The target is an SMP-30/Gluconolactonase/LRE-like region domain-containing protein from Actinomycetes.

Target sequence: MTAGYDFTPVESRRHALGEGARALGDGFVFVDLLEGRLFHLGTERPPRQLAHLDVPLGAVAPLAGGGWVAAAGTGFALLRNGVTWLHRPGDGASTPVRMNDGVTDPSGRFWAGSMAYDATVGAGSLYRLDADLSLTEVMDGLTIPNGPAFNAAGDVMYVADTALGTIYRCDVHVDSGEVTERNTFARIEDASPDGMTVDAEGYLWCAMWGGSRVNRYAPDGTLNRSIGLPASQPTSVALSVTHPFSIVITTATHGLPKPLDHDGRVLKAQADVGGLALKAFAAHGIF

Starting minibinder: MRRSFSFLDILLKFLSPSERRYFRRAYRLLRRRNPRFVAPFQRRVQAVAERFRRRGNPNSEESRLAVRRLRRLIRIFLYYFSEWLYYMEARR

Co-folded model of the target and the binder:
């Protein structure tokens, strides 16, 4: 049984690649990845731009003392009074890469993936940035990694490979952040899984890029809901934490010769389930 | 009489006029610059078209699944073309 949500655009602006939607406080943050822009959507209208980088901006999470940790350009940075680069693993790559989606886990570590511009299969990786600012490559052989998304306990991580049409479910050791197992969770043949989030009931939500829908999966991989959207390229999904619940979908014009409907607009609806709070990244001893 | 659908013939059945123009440009440029991506893509599209041709019944579940798979493949191809154009423009 599919319950419909009444999605409407939050404004008329079309983003090249809306992405990285996360609930924050009583609102949301999201990016236009290719334009390097960070936005906040609160009770105010329209969304307010918070930052504009001269490199792609894949995702952000709040920094515990103010500002943001970001997956940007070819690596990881802090956004506080400008940009402070922490790591740029992509600078050494033999083919051009950029950072893509990312999120904090419930322990406050920041995870983000990379991908090649030139479609080199398997040239993408997933990284984990720990509190001591060390960076670990936790997974390679990905093509277009999206997510990850964590359950409330932090012991399950979902990773999408948009190019392969596959969502993986991974076991994570909560104390260390070590990824110990990866299995196929879902395979989608008529759309490509993109940004994801786990809701307060433990279900996985995934934007279905090119499929004009957002899907909700039970923890065992069965499809629970499939909700149609007035945009062909949804890219991420987020759910607010407090009542009344809202659901926000980012979308993209990227890859479309002629955008139609609400392609590229951010969509919002009232929801009947809430999300999980976004954990701030809490680095040790940062000045 | 039996014959294989050409790659282009398949695409013309499933793309709007604007998508056809965009795809033709993308195919020519990517074939020259990244043939290792294009050749497997073309083989997958042709394999799907062969199955569709053998059945001839657009209403079968097998045929409907083939069409959905083809549309996904075309969209991923256009995504990579758009990423490559972005990369080229960012370096100007």
């Amino acid at each position: 049984m599919t319950a419909g949500y009444d999605f409407t655009p939050v404004e008329s602006r079309r983003h090249a690649l809306g992405e990285g939607a996360r609930a924050l406080g009583d609102g949301f943050v999201f990016v236009d990845l290719l334009e390097g822009r960070l936005f906040h959507l609160g009770t105010e209208r329209p969304p307010r731009q918070l930052a504009h980088l001269d490199v792609p901006l894949g995702a952000v999470a709040p920094l515990a003392g103010g500002g943001w940790v970001a997956a940007a350009g070819t690596g990881f940075a802090l956004l506080r009074n400008g940009v402070t680069w922490l790591h740029r693993p992509g600078d050494g790559a033999s083919t051009p890469v950029r950072m893509n989606d990312g999120v904090t886990d419930p322990s406050g570590r920041f995870w983000a993936g990379s991908m090649a511009y030139d479609a080199t299969v398997g040239a993408g990786s997933l990284y984990r940035l720990d509190a001591d600012l060390s960076l670990t490559e936790v997974m390679d052989g990905l093509t277009i990694p999206n997510g990850p998304a964590f359950n409330a306990a932090g012991d399950v991580m979902y990773v999408a490979d948009t190019a392969l049409g596959t969502i993986y479910r991974c076991d994570v050791h909560v104390d260390s952040g070590e990824v110990t197992e990866r299995n196929t969770f879902a395979r989608i043949e008529d759309a490509s899984p993109d940004g994801m989030t786990v809701d307060a009931e433990g279900y996985l939500w995934c934007a279905m890029w090119g499929g004009s829908r957002v899907n909700r999966y039970a923890p065992d991989g069965t499809l629970n809901r499939s909700i149609g959207l007035p945009a062909s390229q949804p890219t991420s999904v987020a759910l607010s934490v407090t009542h009344p619940f809202s659901i926000v979908i980012t979308t993209a014009t990227h890859g479309l010769p002629k955008p139609l409907d609400h392609d590229g607009r951010v969509l919002k609806a009232q929801a009947d389930v809430g999300g999980l709070a976004l954990k701030a990244f809490a680095a040790h001893g940062i000045f | 009489m039996r014959r294989s659908f050409s790659f282009l013939d398949i695409l013309l059945k499933f793309l709007s006029p604007s998508e056809r123009r965009y795809f033709r440009r993308a195919y020519r440029l990517l074939r020259r610059r990244n043939p290792r991506f294009v050749a497997p893509f073309q083989r997958r599209v042709q394999a799907v078209a062969e199955r569709f041709r053998r059945r001839g019944n657009p209403n079968s579940e097998e045929s409907r699944l083939a069409v959905r798979r083809l549309r996904r493949l075309i969209r991923i191809f256009l995504y990579y073309f758009s990423e490559w154009l972005y990369y080229m423009e960012a370096r100007r």

All structures and outcomes here are computational predictions, untested in the lab.

What happens with R75K and S82Q together? The binder's Arg75 rests on the target's Trp209 and Gly210, while its Ser82 touches His254 and hydrogen-bonds to the Gly255 backbone.

Result: Predicted binding is greatly reduced, with no reliable placement of the binder. The longer glutamine may crowd the target, but the two mutations' effects cannot be separated.

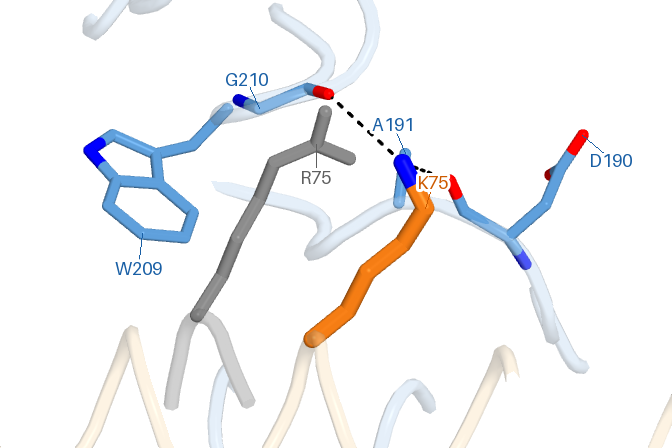
R75K near the target's Trp209 and Gly210, with the old side chain gray, the new one orange and target residues blue. Each close-up shows one of several predicted models, with close polar atoms joined by dashes; a bond that most other predictions lack is treated as absent in the text.

How does Y80D fare? Tyr80, on the binder's fourth helix, lies against the target's Ala119 and Ile144.

Result: This variant underperforms badly in silico, and its position on the target is uncertain. A carboxylate is probably costly to bury beside these nonpolar residues.

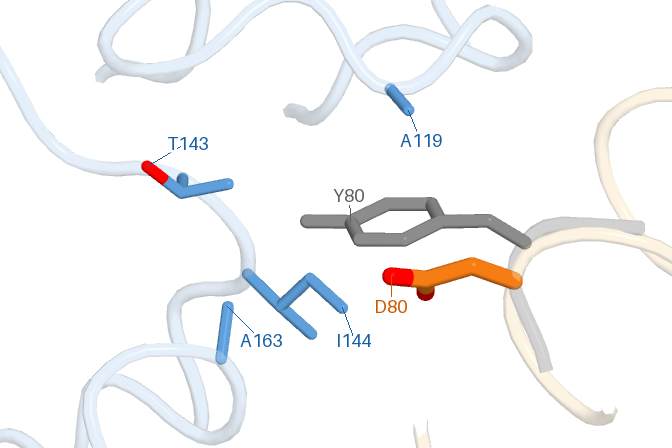
Y80D laid onto the earlier design's pose, near the target's Ala119 and Ile144.

What about R68I with L78K? The binder's Arg68 forms a salt bridge with the target's Asp190, and its Leu78 only grazes Gly255.

Result: The pair is predicted to impair binding severely, leaving no dependable model of the complex. Isoleucine cannot form a salt bridge, though the new lysine could also contribute.

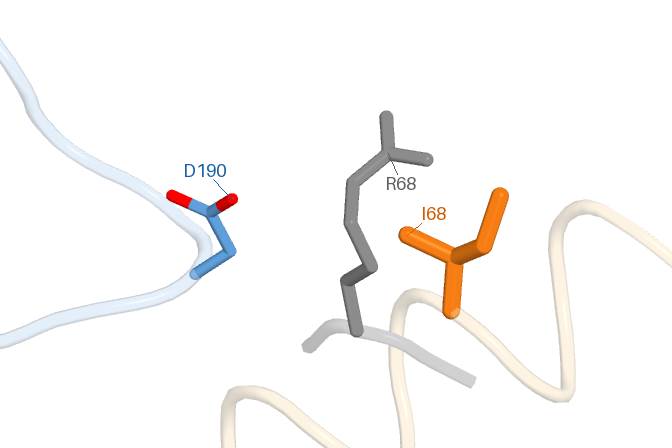
R68I beside the target's Asp190.

What does Y80A do? It trims the binder's tyrosine, which meets the target's Ala119 and Ile144, to a methyl group.

Result: Predicted binding is improved, and this variant becomes the baseline. Ala80 just brushes the target's loop from Tyr117 to Ala119. The binder's Ile76 gains contact with Thr162, while its Ser82 loses the hydrogen bond to Gly255. A small, neutral residue may let the helix settle more comfortably.

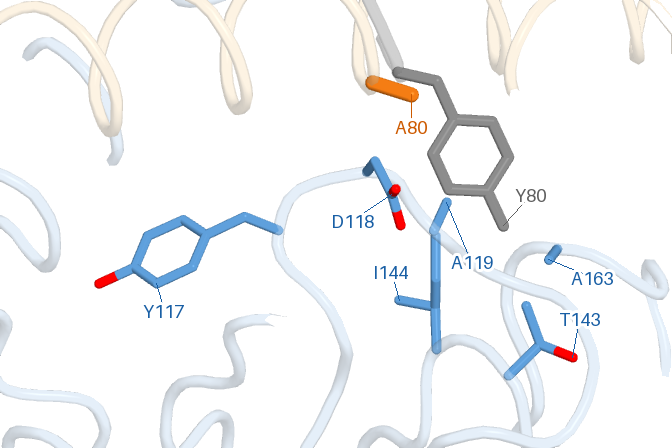
Y80A near the target's Tyr117, Asp118, Ala119 and Ile144.

How do R72Y and A80R fare together? The binder's Arg72 hydrogen-bonds to the target's Ser192 and the backbone of Thr162, Ala163 and Leu164, and touches Ala191. Its Ala80 sits at the edge of the Ala119 loop.

Result: The variant is predicted to bind far worse and finds no convincing pose. Tyrosine probably cannot reproduce arginine's fan of hydrogen bonds, and Arg80 adds bulk and charge. Either could be responsible.

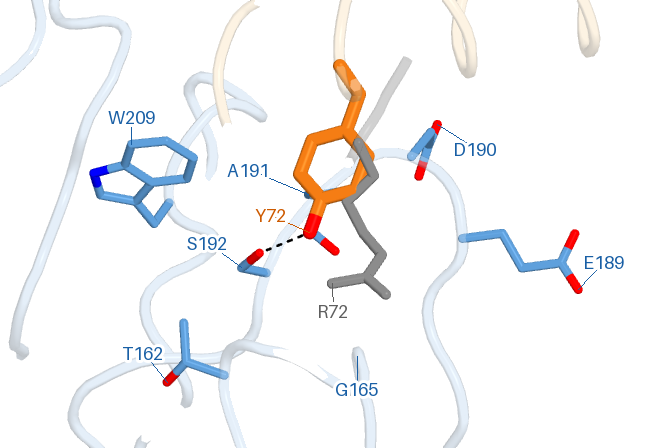
R72Y among the target's Thr162, Asp190, Ala191 and Ser192.

And A80K alone? The binder's alanine makes only glancing contact with the target's Tyr117, Asp118 and Ala119.

Result: It underperforms the baseline in silico. Lys80 leans on Ala119 but forms no salt bridge with nearby Asp118, so it likely brings size and charge with little in return.

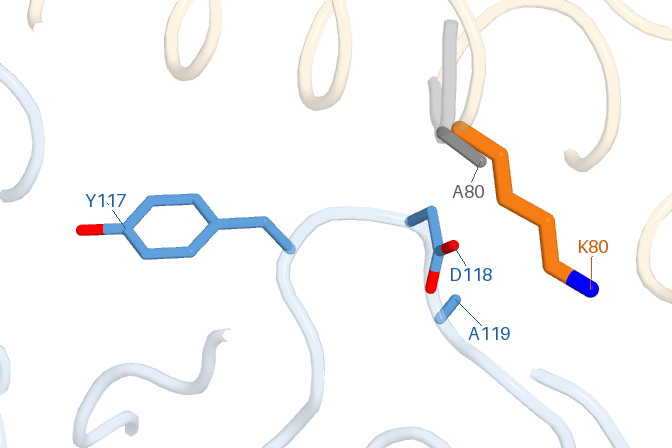
A80K beside the target's Tyr117, Asp118 and Ala119.

What is the effect of Y22H? Tyr22, on the binder's second helix, lies against the target's Pro257.

Result: Predicted binding is reduced. His22 still meets the proline, but the binder's Arg72 loses its hydrogen bonds to Thr162 and Ser192. The smaller, more polar ring may be a poorer partner for proline, though that leaves the distant losses unexplained.

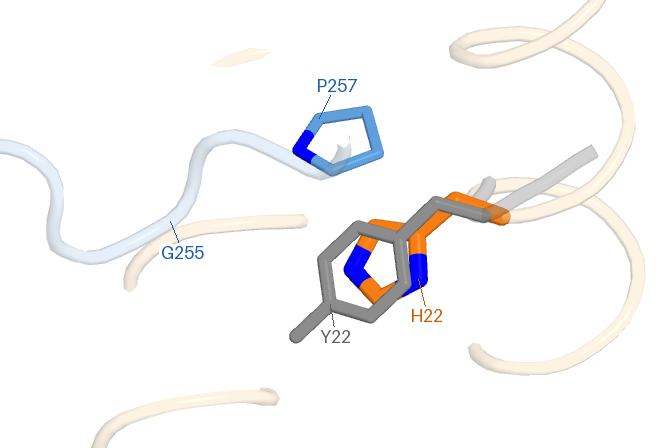
Y22H near the target's Gly255 and Pro257.

What comes of pairing R75K with I76M? The binder's Arg75 touches the target's Trp209, and its Ile76 sits against Thr162 and Ala163.

Result: This combination is predicted to bind worse. Lys75 stays on Trp209 and adds a hydrogen bond to the Gly210 backbone, while Met76 contacts Ala163 and Trp209. Further along, the binder's Glu83 no longer nestles against His254. Methionine's flexibility may be a cost, but neither mutation is tested alone.

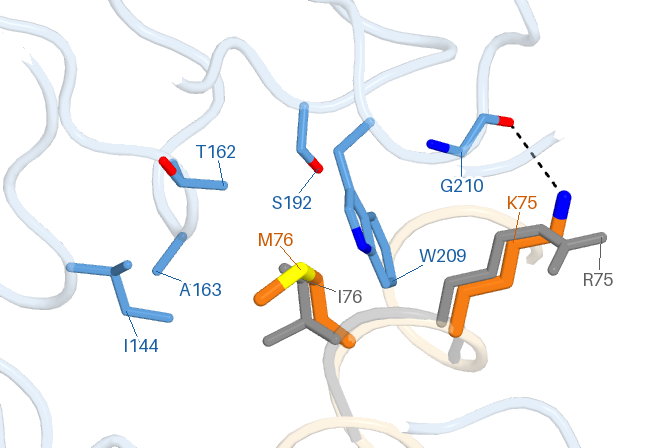
I76M and R75K near the target's Thr162, Ala163, Trp209 and Gly210.

How about E19L with Y22E? The binder's Glu19 and Tyr22 both rest on the target's Pro257.

Result: The mutations are predicted to impair binding. Leu19 makes no consistent contact, Glu22 stays on the proline, and the binder's Pro40 picks up the target's Val121. Proline often pairs well with aromatic rings, so losing the tyrosine may be part of the cost.

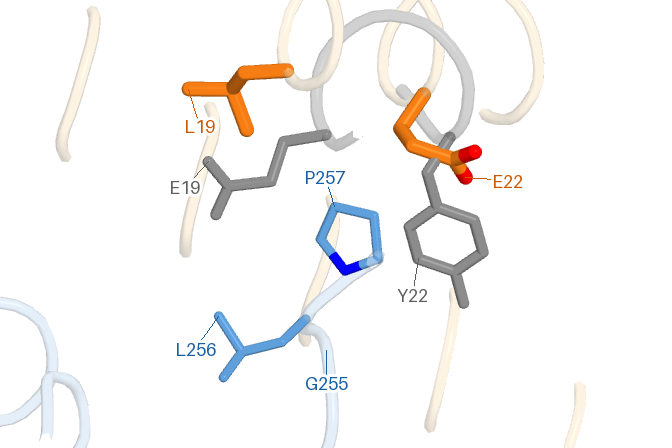
Y22E and E19L near the target's Gly255, Leu256 and Pro257.

What does Y87M change? Near the end of the binder's fourth helix, Tyr87 lies against the target's Pro96 and Tyr117.

Result: In silico, the variant underperforms. Met87 keeps both neighbors, while the binder's Arg72 again loses its hydrogen bonds to Thr162 and Ser192. A flat, rigid ring probably fits here better than a flexible chain.

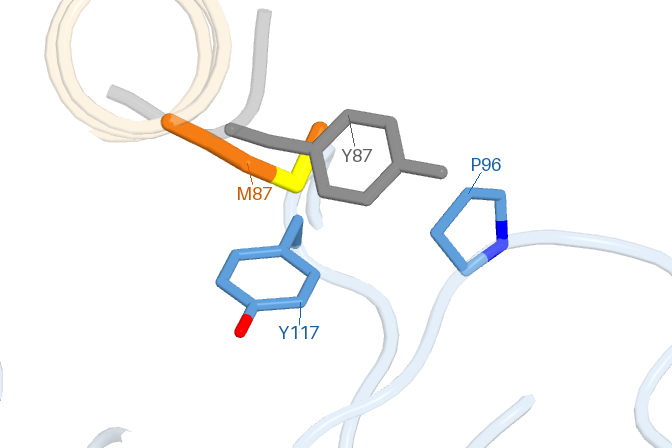
Y87M beside the target's Pro96 and Tyr117.

What if Y22V is combined with R72S? The binder's Tyr22 covers the target's Pro257, and its Arg72 bonds to Ser192 and the backbone from Thr162 to Leu164.

Result: Predicted binding is reduced. Val22 has no lasting target contact, and Ser72 merely touches Asp190. The binder's Asp118 partner, Asn34, adds close contact there, but its Glu83 sits less snugly against His254. Both new side chains seem too short to reach the old partners.

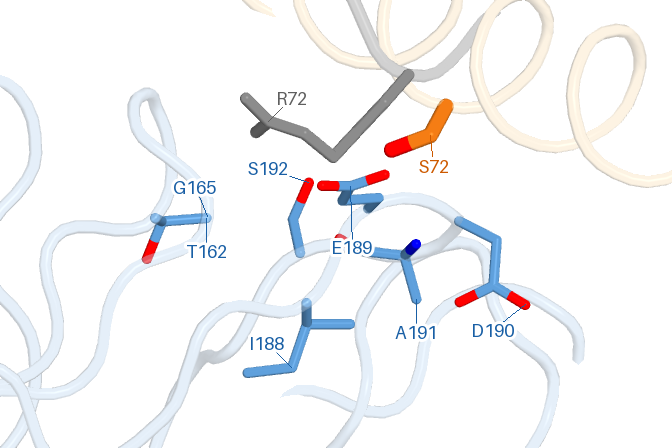
R72S near the target's Thr162, Asp190, Ala191 and Ser192.

How do S18D and Y79F perform? The binder's Ser18 skims the target's Pro257 and Lys258. Its Tyr79 sits among Ile144, Trp209 and His254 and hydrogen-bonds to Arg98.

Result: The variant outperforms the baseline in silico, and both mutations are carried forward. Phe79 gives up the hydrogen bond, keeps the other neighbors and adds Met115, while Asp18 only grazes Pro257. The binder's Asn34 gains a hydrogen bond to the Asp118 backbone and contact with Thr120, and its Phe37 reaches Val121. This largely nonpolar pocket may prefer a ring without a hydroxyl, although Asp18 could share the credit.

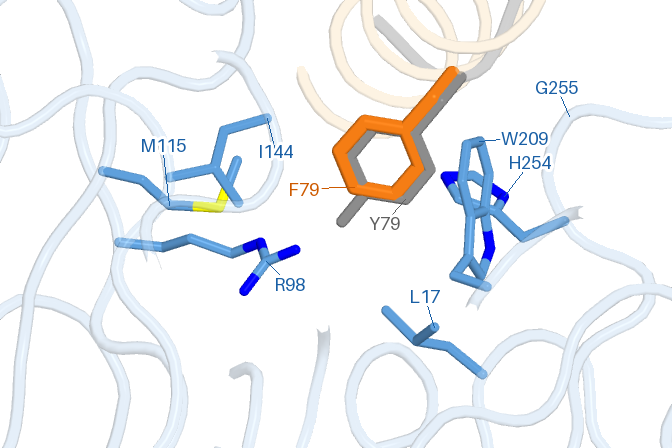
Y79F among the target's Arg98, Met115, Ile144, Trp209 and His254.

What happens with R72K and R75N? The binder's Arg72 hydrogen-bonds to the target's Ser192 and the Thr162 and Ala163 backbone. Its Arg75 lies along Trp209 and Gly210.

Result: The pair is predicted to bind worse. Lys72 bonds to the Ile188 backbone instead, and Asn75 touches only Trp209. The binder's Arg44 gains a salt bridge with Glu189. Lysine keeps the charge but probably cannot bridge arginine's partners, and the shorter asparagine may add to the loss.

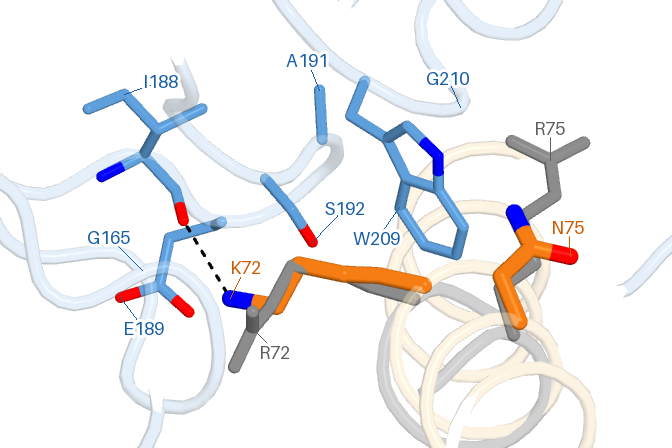
R72K and R75N near the target's Ile188, Glu189, Ser192 and Trp209.

What about R75K with I76L? The binder's Arg75 contacts the target's Trp209 and Gly210, and its Ile76 meets Thr162, Ala163 and Trp209.

Result: These mutations are predicted to improve binding, and both join the baseline. Lys75 lies on Trp209 and hydrogen-bonds to the Gly210 backbone, while Leu76 touches Ala163 and Trp209. The binder's Glu83 gains a backbone hydrogen bond to His254, though its Phe79 loses Met115 and Ile144. Leucine favors helices and is less floppy than methionine, which may help. The I76M variant made similar contacts but also lacked Asp18 and Phe79, so the comparison is imperfect.

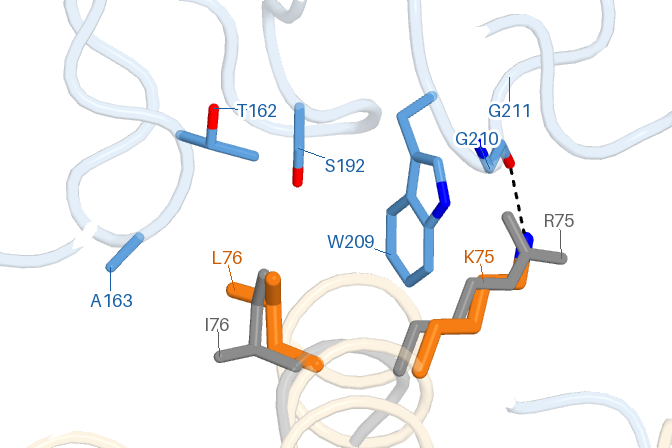
I76L and R75K near the target's Thr162, Ala163, Trp209 and Gly210.

How does Y22H fare on this baseline? The binder's Tyr22 still rests on the target's Pro257.

Result: Predicted binding is sharply reduced. His22 no longer holds steady contact with the target. The binder also loses Arg33's salt bridge to Asp118, Asn34's hydrogen bond to the Ala119 backbone and Arg36's contact with Val121. The tyrosine may help position this whole part of the binder.

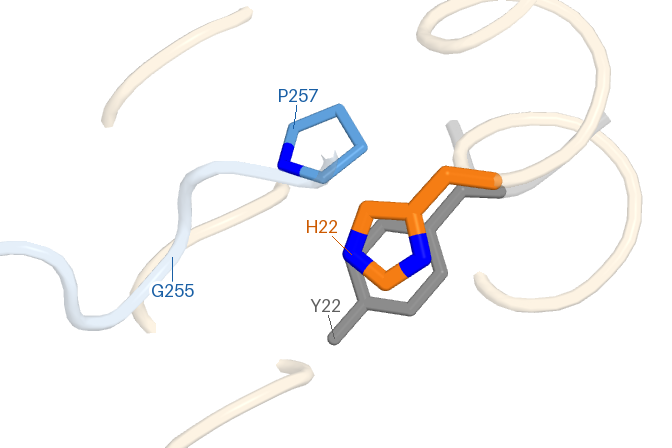
Y22H beside the target's Gly255 and Pro257.

What does L65R do? In the baseline, Leu65 on the binder's fourth helix has no persistent contact with the target.

Result: The variant underperforms in silico. Arg65 forms a salt bridge with the target's Glu189, but the binder's Arg68 loses its own with Asp190. The new arginine may simply trade one ion pair for another while crowding an already positive patch.

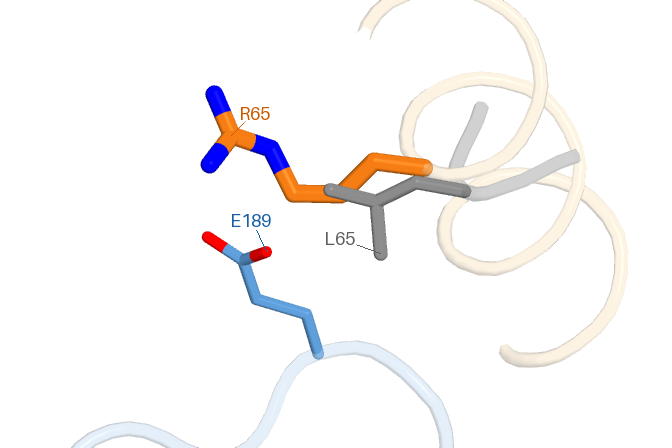
L65R beside the target's Glu189.

The best design overall carries S18D, R75K, I76L, Y79F and Y80A. It is predicted to bind far better than the starting design, with a confidently modelled interface.

Final sequence: MRRSFSFLDILLKFLSPDERRYFRRAYRLLRRRNPRFVAPFQRRVQAVAERFRRRGNPNSEESRLAVRRLRRLIKLFLFAFSEWLYYMEARR

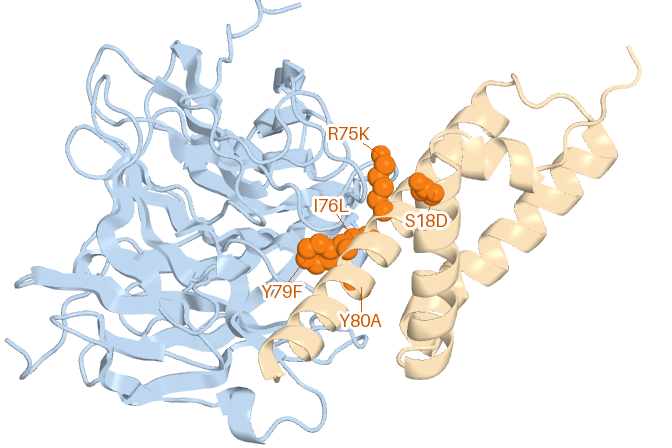
The final complex, with the target pale blue, the binder pale orange and side chains that differ from the start as orange spheres.

For this target, the predictions favor a binder whose fourth helix carries most of the interface. It offers Arg68 and Arg69 to the target's Asp190 and Glu189, and Arg72 to Ser192 and the Thr162 and Ala163 backbone. Its Lys75, Leu76 and Phe79 gather around the target's Trp209, though each arrived alongside another mutation. Binder position 80 does best small and neutral, and position 87 with an aromatic ring against the target's Pro96 and Tyr117. The binder's Glu83, pairing with Arg98 and His254, and Tyr86, against Leu34, Pro56 and Tyr117, also contribute contacts but were never varied.

Away from that helix, the predictions favor tyrosine at binder position 22 against the target's Pro257, with the binder's Arg33, Asn34, Arg36 and Phe37 meeting the loop from Asp118 to Val121. They disfavor charge at binder position 80, another arginine at 65, and replacing Tyr22 or Tyr87. Every variant that replaced Arg68 or Arg72 also fell behind, although each carried a second mutation.